The antibody Fv studied here covers a mostly helical surface, hydrophobic in places and charged in others, on a phenylpyruvate tautomerase MIF-related protein from Clostridium. All structures are modeled, so every effect on binding is a prediction rather than a measurement.

Target, possibly one domain of the protein: MPFIKANISTSVSNEKEVAIKVGFGKAIQLIPGKTEAGLMVEIVENCTLYLAGNQDAKTAYIKVELMGDLTDENSNNITAAICELLEKELSIPQNRIYVTYESIRLWGCNGKNF

Starting binder: VH: QVQLVQSGAEVKKPGASVKVSCKASGYTFTSRFMHWVRQAPGQGLEYMGWIYPGAGVTNYAQKFQGRVTMTRDTSISTVYMEVRRLRSDDTAVYYCATEGGYDYVWGQGTLVTVSS VL: DIVMTQSPSSLSASVGDRVTITCRASQNISNFLHWYQHEPGKAPKLLIYAASTLQGGVTSRFSGSGSGTDFTLTISTLQPEDFATYYCLQVGQSPETFGGGTKVDIK

The predicted pose of the binder on its target:
């Protein structure tokens, strides 16, 4: 059950929120066996983010959490999709986007662990 | 600017296959999803599926599972969509599309005619 | 795949009429629905995204409403250039799916 948290330095309009949620849903499908049905997305706007000590341009930090192993190739594909999506939709320069990945061993839902 | 240019019209017999190309420019080809949509004469728009060119990962609408294959050649920024075992009801204009802001940017369409 | 049931399949209306088109999704898609205008031989044109948000450059005669499973496109005062076929598209779950379309004939 993947979770994507997006920390965005600017505001995100309702229409951009839709585009980003859909784009994250497609990006997660680049991992074999992952589906949109299990995806949770959190978008946090107006974050105070510094990169290299500055806020000179729009900036984002994206955390991807999932159960199971993630290959370097699969993560690189998701990174490319997310960076392109955020540049396209929010005009965030791709070199100011960090995407990090964490494999979560224990994940609970509906009163029990998977 | 984002542009999608498709291959030209084709006439095929039932049982044959057709492969339509879609050449992209103006964006990072490997990092945007490419969608395929068709419209048969007198019919509505029908979503066929998508390919992610960076990885070659595909997702097909259920109706097209088993008959449609989408592939890409990243060296020429081109996606291919192939329909096998053509039937007369596969006669349609086939469109590729990619994301360009809120909207899709569409190719010009490719007419495929399947006739006995 | 999510099934989108669009109605009516066609209608005839006069310039100045109010036109209402509906789509029903086979499962909850929240507000992840777009409305398109399409003329044969041209690319589809986005009118409304996220169920109710008007695309930039689109006349305010068009409006959208609904969430969950029931959605409506309204043309408040039909104009001659609105002769086209209209489609809903759900984008909440892959693969995306179109409604069957509504052909609007202006007479």
């Amino acid at each position: 059950m993947p979770f994507i948290k997006a920390n965005i330095s600017t505001s995100v309009s309702n229409e951009k929120e839709v585009a980003i949620k859909v784009g994250f849903g497609k990006a997660i499908q680049l991992i074999p066996g992952k589906t949109e049905a299990g995806l949770m997305v959190e978008i946090v706007e107006n974050c105070t983010l510094y990169l290299a000590g500055n806020q000179d341009a729009k900036t984002a930090y994206i955390k991807v959490e999932l159960m199971g192993d993630l290959t370097d190739e699969n993560s690189n594909n998701i990174t490319a999709a997310i960076c392109e999506l955020l540049e396209k939709e929010l005009s965030i320069p791709q070199n100011r986007i960090y995407v990090t990945y964490e494999s979560i061993r224990l994940w609970g839902c509906n009163g029990k662990n998977f | 600017q984002v542009q999608l240019v498709q291959s030209g019209a084709e006439v095929k017999k039932p049982g044959a296959s057709v492969k339509v190309s879609c050449k992209a420019s103006g964006y990072t080809f490997t990092s945007r999803f490419m969608h395929w949509v068709r419209q048969a004469p007198g019919q509505g728009l029908e979503y066929m599926g998508w390919i992610y060119p960076g990885a070659g990962v595909t997702n097909y609408a259920q109706k097209f599972q088993g008959r449609v294959t989408m592939t890409r050649d990243t060296s020429i920024s081109t996606v291919y969509m192939e329909v096998r075992r053509l039937r007369s009801d596969d006669t349609a204009v086939y469109y590729c599309a990619t994301e360009g802001g809120y909207d899709y940017v569409w190719g010009q369409g490719t007419l495929v005619t399947v006739s006995s | 795949d999510i099934v989108m049931t669009q109605s009516p399949s066609s209608l005839s209306a006069s310039v100045g009429d109010r036109v209402t088109i509906t789509c029903r999704a086979s499962q909850n898609i929240s507000n992840f629905l777009h409305w398109y205008q399409h003329e044969p031989g041209k690319a589809p044109k986005l009118l409304i995204y996220a169920a109710s948000t008007l695309q930039g450059g689109v006349t305010s005669r068009f409006s959208g409403s609904g969430s969950g499973t029931d959605f409506t496109l309204t043309i408040s005062t039909l104009q001659p250039e609105d002769f086209a076929t209209y489609y809903c598209l759900q984008v909440g779950q892959s693969p995306e799916t179109f409604g069957g379309g509504t052909k609007v004939d202006i007479k």

Numbering is sequential along each chain. Binder residues are labeled VH or VL, and unlabeled residues are the target's. Each mutant is built from, and compared with, the parent sequence, meaning the best design so far.

## Mutant 1: VL 55 and 91

With Q to K at position 55 and V to G at position 91 in VL, the binder is predicted to grip more tightly. VL 55 has no steady contact before or after. VL V91 only grazes V22, whereas VL G91 hydrogen-bonds to Q29 through its backbone. VL G92 gains a backbone bond with E36, and VL F32 gains G25 and E36, while contacts with E15 and K21 are lost. Glycine may let the loop settle closer, though neither edit is tested alone. Both carry forward.

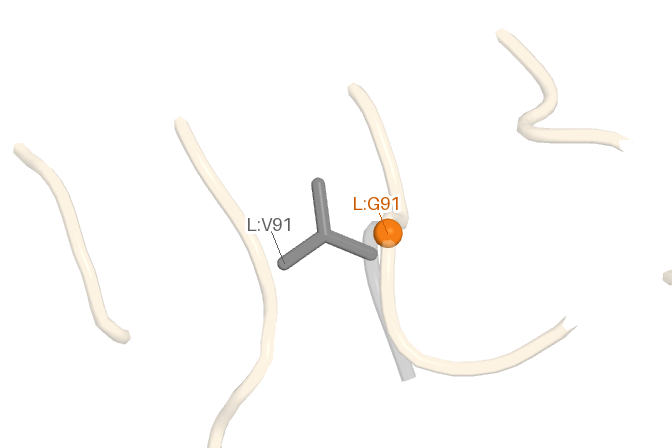
V to G at VL 91, with no target residue near enough to draw; close-ups show old side chains gray, new ones orange and target residues blue. Only one of the repeated predictions is pictured each time, with dashes for its possible hydrogen bonds; the description keeps to bonds found in a majority of the models.

## Mutant 2: VL 53

For T to I at VL position 53, the prediction is greatly reduced binding. Threonine skims V18, while isoleucine packs against E15. The pose shifts and VL F32 loses G25 and E36, suggesting that the new contact comes at the expense of better ones.

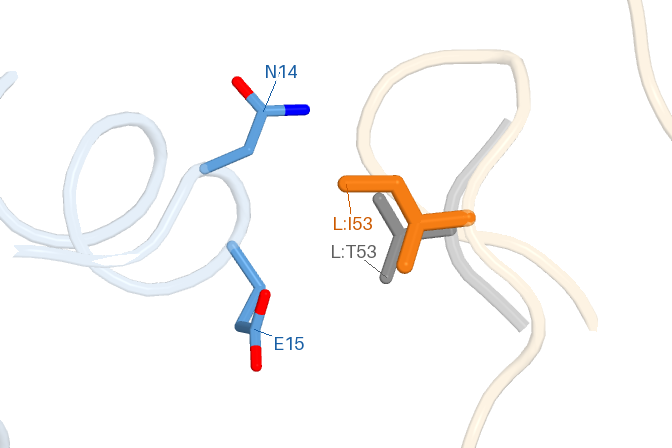
T to I at VL 53, beside N14 and E15.

## Mutant 3: VH 55 and VL 96

With A to F at VH position 55 and E to D at VL position 96, predicted affinity falls sharply. No reliable pose emerges. In the parent sequence, VH A55 lies just beside E73 and N77, and VL E96 forms a salt bridge with K26. The ring may crowd the target, or the shorter acid may fall short.

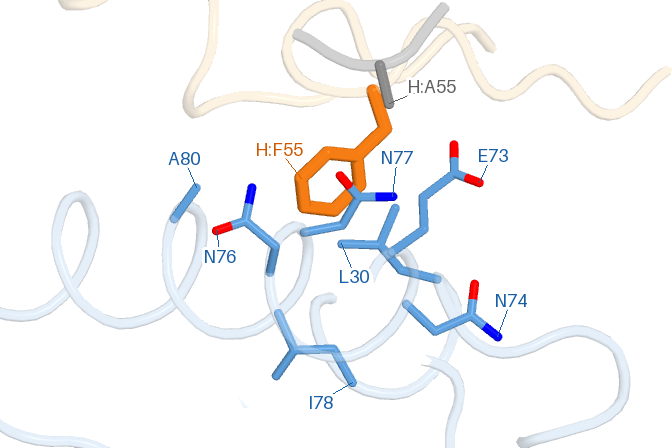
A to F at VH 55, overlaid on the earlier pose near E73 and N77.

## Mutant 4: VH 31 and 100

Pairing S to N at position 31 with G to R at position 100 in VH gives much looser predicted binding. The model cannot place this mutant confidently. VH S31 normally rests on E84, and VH G100 sits near K88, where arginine could bring crowding and charge repulsion.

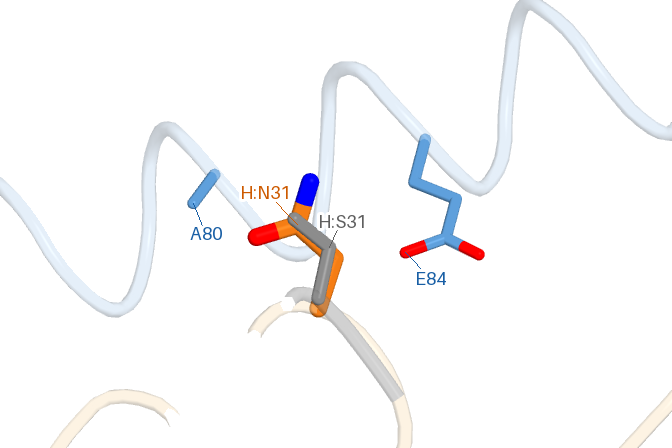
S to N at VH 31, with A80 and E84.

## Mutant 5: VH 35 and 50

For H to V at position 35 and W to K at position 50 in VH, the computed result is reduced binding. VH 35 loses its faint contact with K26, and VH 50 trades packing on L30 for a hydrogen bond to Q29. The pose shifts, breaking the salt bridge from VH R32 to E84. Lysine is probably a poor substitute for a broad ring against leucine.

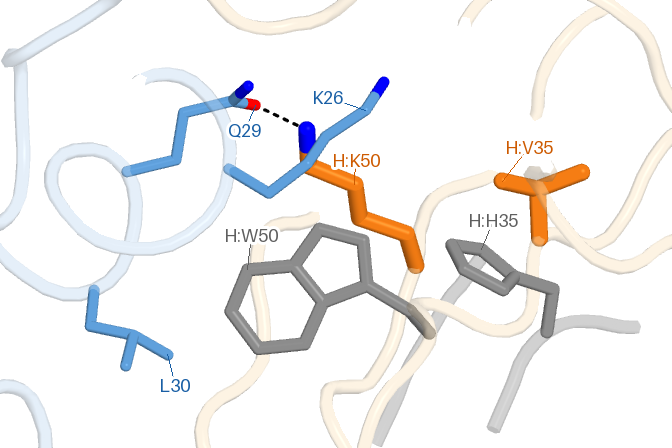
W to K at VH 50 and H to V at VH 35, with K26, Q29 and L30.

## Mutant 6: VL 28 and 30

With N to Q at position 28 and S to Y at position 30 in VL, expected affinity drops steeply. VL 28 loses its marginal contact with A37. VL Y30 packs there but gives up serine's hydrogen bond to E36, and VL F32 loses G25. A small hydrogen-bond donor may suit this spot better.

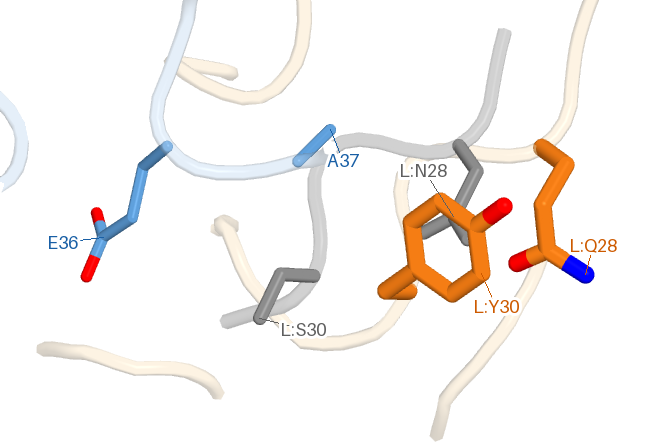
S to Y at VL 30 and N to Q at VL 28, with E36 and A37.

## Mutant 7: VL 31

The mutant with N to F at VL position 31 is predicted to bind far more loosely. Asparagine lies lightly against K21 and E36, while phenylalanine packs on K21. A nonpolar ring may be unwelcome between two charges, but the contacts do not explain so large a loss.

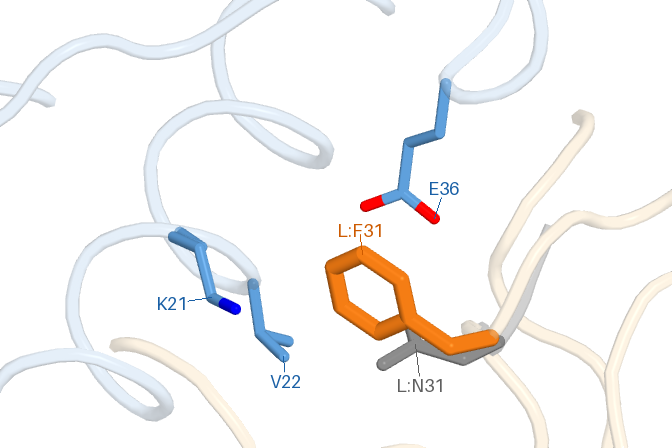
N to F at VL 31, with K21, V22 and E36.

## Mutant 8: VH 102 and VL 32

For Y to H at VH position 102 and F to L at VL position 32, the prediction is much weaker binding. VH 102 leaves A19 and V22 and only brushes K16. VL 32 exchanges V22, G25, K26 and E36 for V18 and A19 as the pose shifts. Both original rings cover V22, so the smaller pair plausibly fails to anchor there.

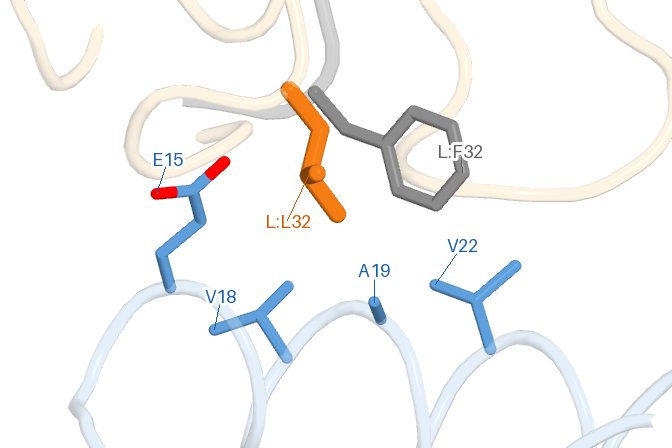
F to L at VL 32, with E15, V18, A19 and V22.

## Mutant 9: VH 52

With Y to F at VH position 52, predicted affinity rises. Tyrosine packs on L30, N77 and A81 and hydrogen-bonds to the A81 backbone. Phenylalanine loses that bond but keeps the packing and adds A80, while VH A55 settles against E73. Without its hydroxyl, the ring apparently fits this largely nonpolar patch better. The edit joins the parent sequence.

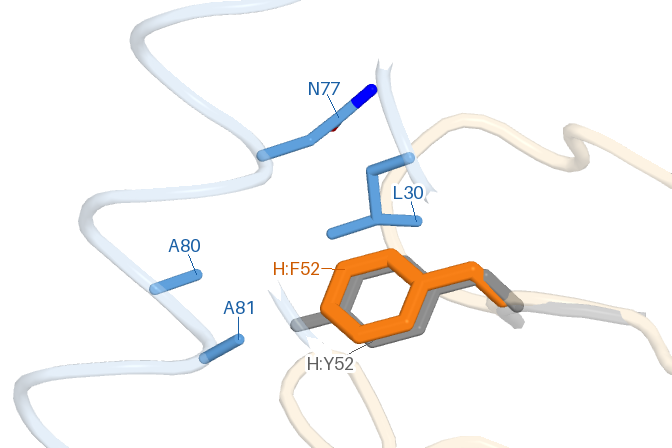
Y to F at VH 52, with L30, N77, A80 and A81.

## Mutant 10: VH 101 and VL 32

Combining G to W at VH position 101 with F to K at VL position 32 is predicted to loosen binding greatly. No dependable pose is found. Tryptophan adds bulk where glycine grazes K88 and E89, and lysine replaces the ring on V22 with a positive charge near K26. Either could be responsible.

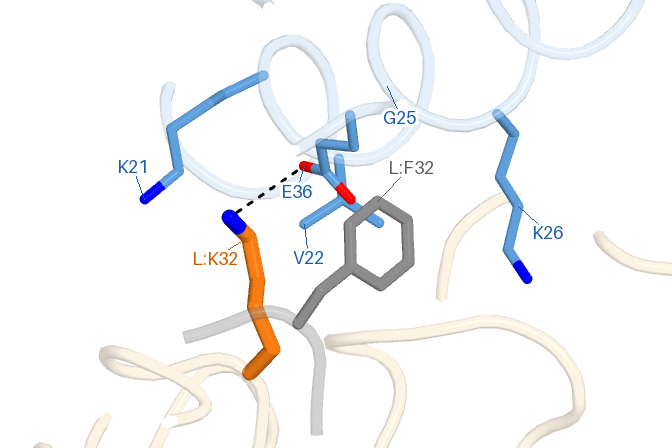
F to K at VL 32, with K21, V22, G25, K26 and E36.

## Mutant 11: VL 49

For Y to R at VL framework position 49, the modeled effect is reduced binding. Tyrosine packs on V18. Arginine instead forms salt bridges with E15 and E89, but approaches the like-charged K16. VL S30 loses its bond to E36 and VH F52 loses A80, so the new bridges seem not to repay what is given up.

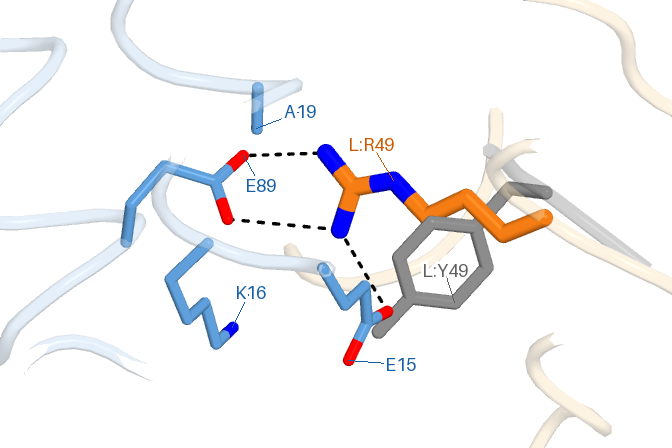
Y to R at VL 49, with E15, K16, A19 and E89.

## Mutant 12: VH 101

With G to F at VH position 101, predicted affinity holds about steady. Glycine hardly reaches K88 and E89, while phenylalanine packs on G23 and L85. There seems to be room for a ring but no clear benefit, and the parent sequence keeps glycine.

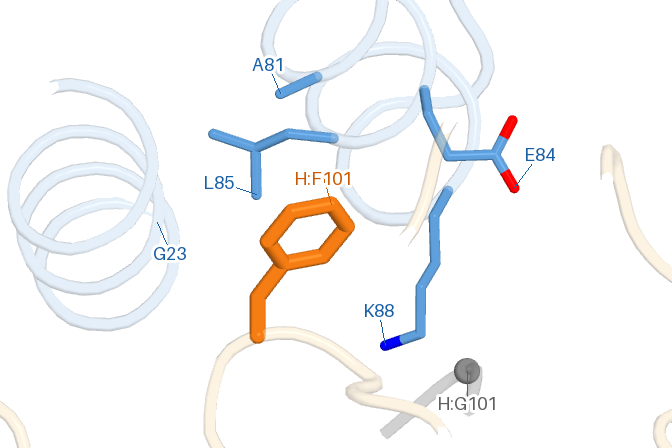
G to F at VH 101, with G23, L85 and K88.

## Mutant 13: VH 32 and 52

With R to Y at position 32 and F to Y at position 52 in VH, binding is expected to be far looser. The pose becomes uncertain. Earlier designs dock with VH Y52, which casts suspicion on removing VH R32 and its salt bridge to E84, even though that arginine sits near the like-charged K88.

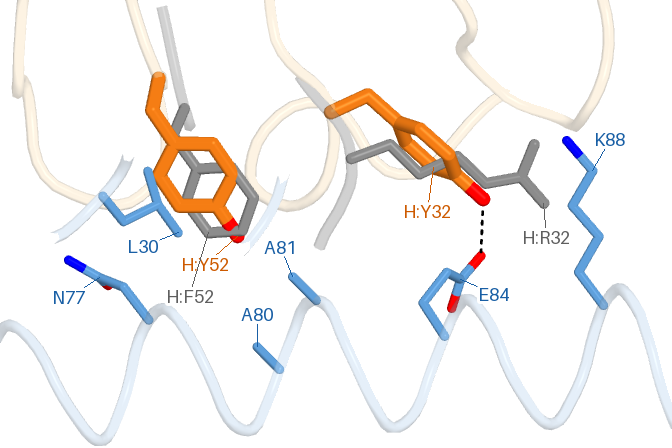
F to Y at VH 52 and R to Y at VH 32, with L30, A81, E84 and K88.

## Mutant 14: VL 30 and 49

For S to R at position 30 and Y to E at position 49 in VL, the prediction is strongly reduced binding. VL 30 loses its hydrogen bond to E36 and finds no steady partner. VL 49 gives up V18 and places an acid near E15. Both lost contacts and repulsion may contribute.

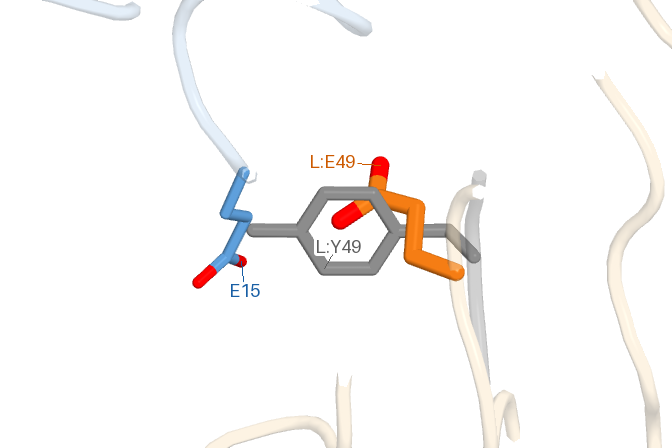
Y to E at VL 49, beside E15.

## Mutant 15: VH 33 and 55

With F to S at position 33 and A to P at position 55 in VH, computed affinity falls a long way. No convincing pose remains. Serine is probably too small to cover K26 and L30 as VH F33 does, and proline may distort the loop where VH A55 meets E73.

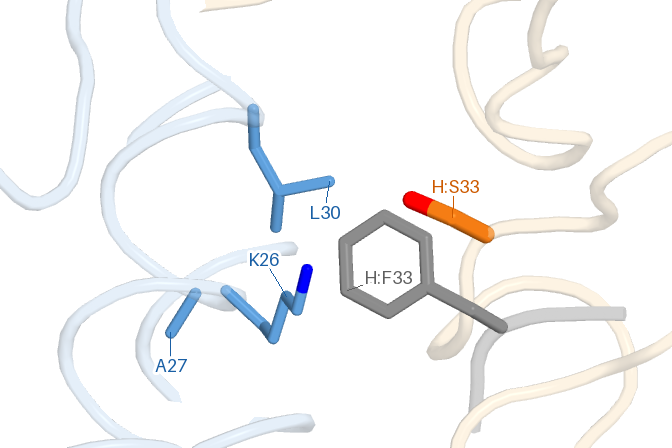
F to S at VH 33, with K26, A27 and L30.

## Mutant 16: VH 52 and VL 93

The mutant with F to Y at VH position 52 and Q to T at VL position 93 is predicted to bind more loosely. VL 93 packs on T35 either way. VH Y52 hydrogen-bonds to the backbones of N77 and A81 but loses A80, and VH A55 leaves E73. As in mutant 9, packing appears to matter more here than hydrogen bonds.

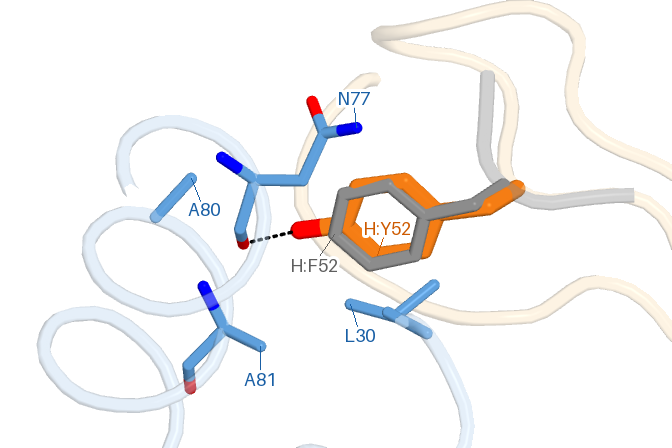
F to Y at VH 52, with L30, N77, A80 and A81.

## Mutant 17: VL 31 and 49

For N to I at position 31 and Y to R at position 49 in VL, the model predicts much weaker binding. VL 31 swaps a hydrogen bond to K21 for packing on V18, VL R49 again bridges E15 and E89, and the pose shifts. The loss exceeds that from arginine alone, suggesting that isoleucine, like phenylalanine, suits VL 31 poorly.

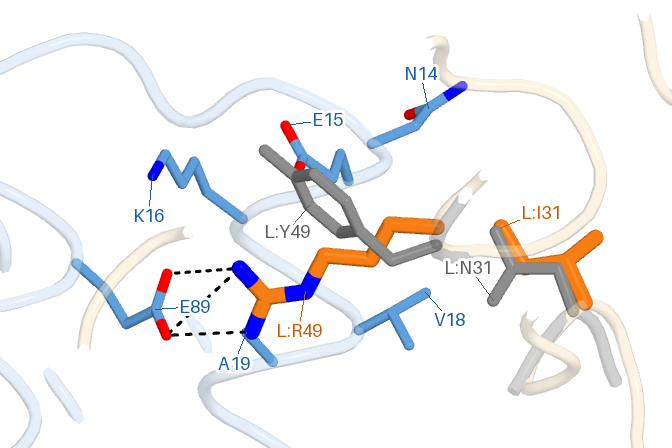
Y to R at VL 49 and N to I at VL 31, with E15, K16, V18 and E89.

## Mutant 18: VH 99 and VL 31

With E to D at VH position 99 and N to D at VL position 31, predicted affinity rises. VH E99 only skirts K88, whereas VH D99 forms a salt bridge with K26. VL 31 turns its hydrogen bond to K21 into a salt bridge, despite the nearby E36. Pairing acids with these lysines plausibly explains the gain, though their shares are unknown. Both edits are kept.

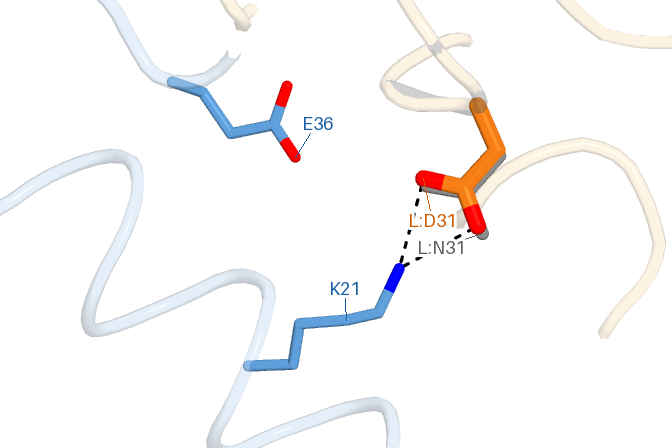
N to D at VL 31, with K21 and E36.

## What the predictions favor

Mutant 18 is the best design overall, with a confidently modeled interface and far stronger predicted binding than the start. It carries VH F52 and D99, and VL D31, K55 and G91.

Final binder: VH: QVQLVQSGAEVKKPGASVKVSCKASGYTFTSRFMHWVRQAPGQGLEYMGWIFPGAGVTNYAQKFQGRVTMTRDTSISTVYMEVRRLRSDDTAVYYCATDGGYDYVWGQGTLVTVSS VL: DIVMTQSPSSLSASVGDRVTITCRASQNISDFLHWYQHEPGKAPKLLIYAASTLKGGVTSRFSGSGSGTDFTLTISTLQPEDFATYYCLQGGQSPETFGGGTKVDIK

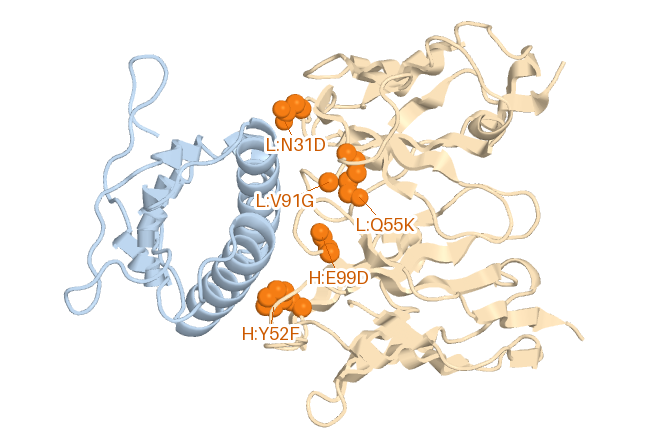
The final complex, with the target pale blue, the binder pale orange and changed side chains as orange spheres.

The predictions favor aromatic rings over the target's hydrophobic patches: VH F33, W50 and F52 around L30, VH Y102 and VL F32 on V22, and VL Y49 on V18. At VH 52, phenylalanine does better than tyrosine.

Around those rings, they favor matched charges: VL D31 for K21, VH D99 and VL E96 for K26, and VH R32 for E84. Small residues complete the fit, with VL S30 bonding to E36 and the backbone at VL G91 and G92 reaching Q29 and E36. Many of these preferences rest on paired edits and are correspondingly tentative.

The predictions argue against shrinking the rings, placing either charge at VL 49, or putting hydrophobic side chains at VL 31 or 53. Extra contacts toward E15 bring no predicted gain when the packing elsewhere gives way.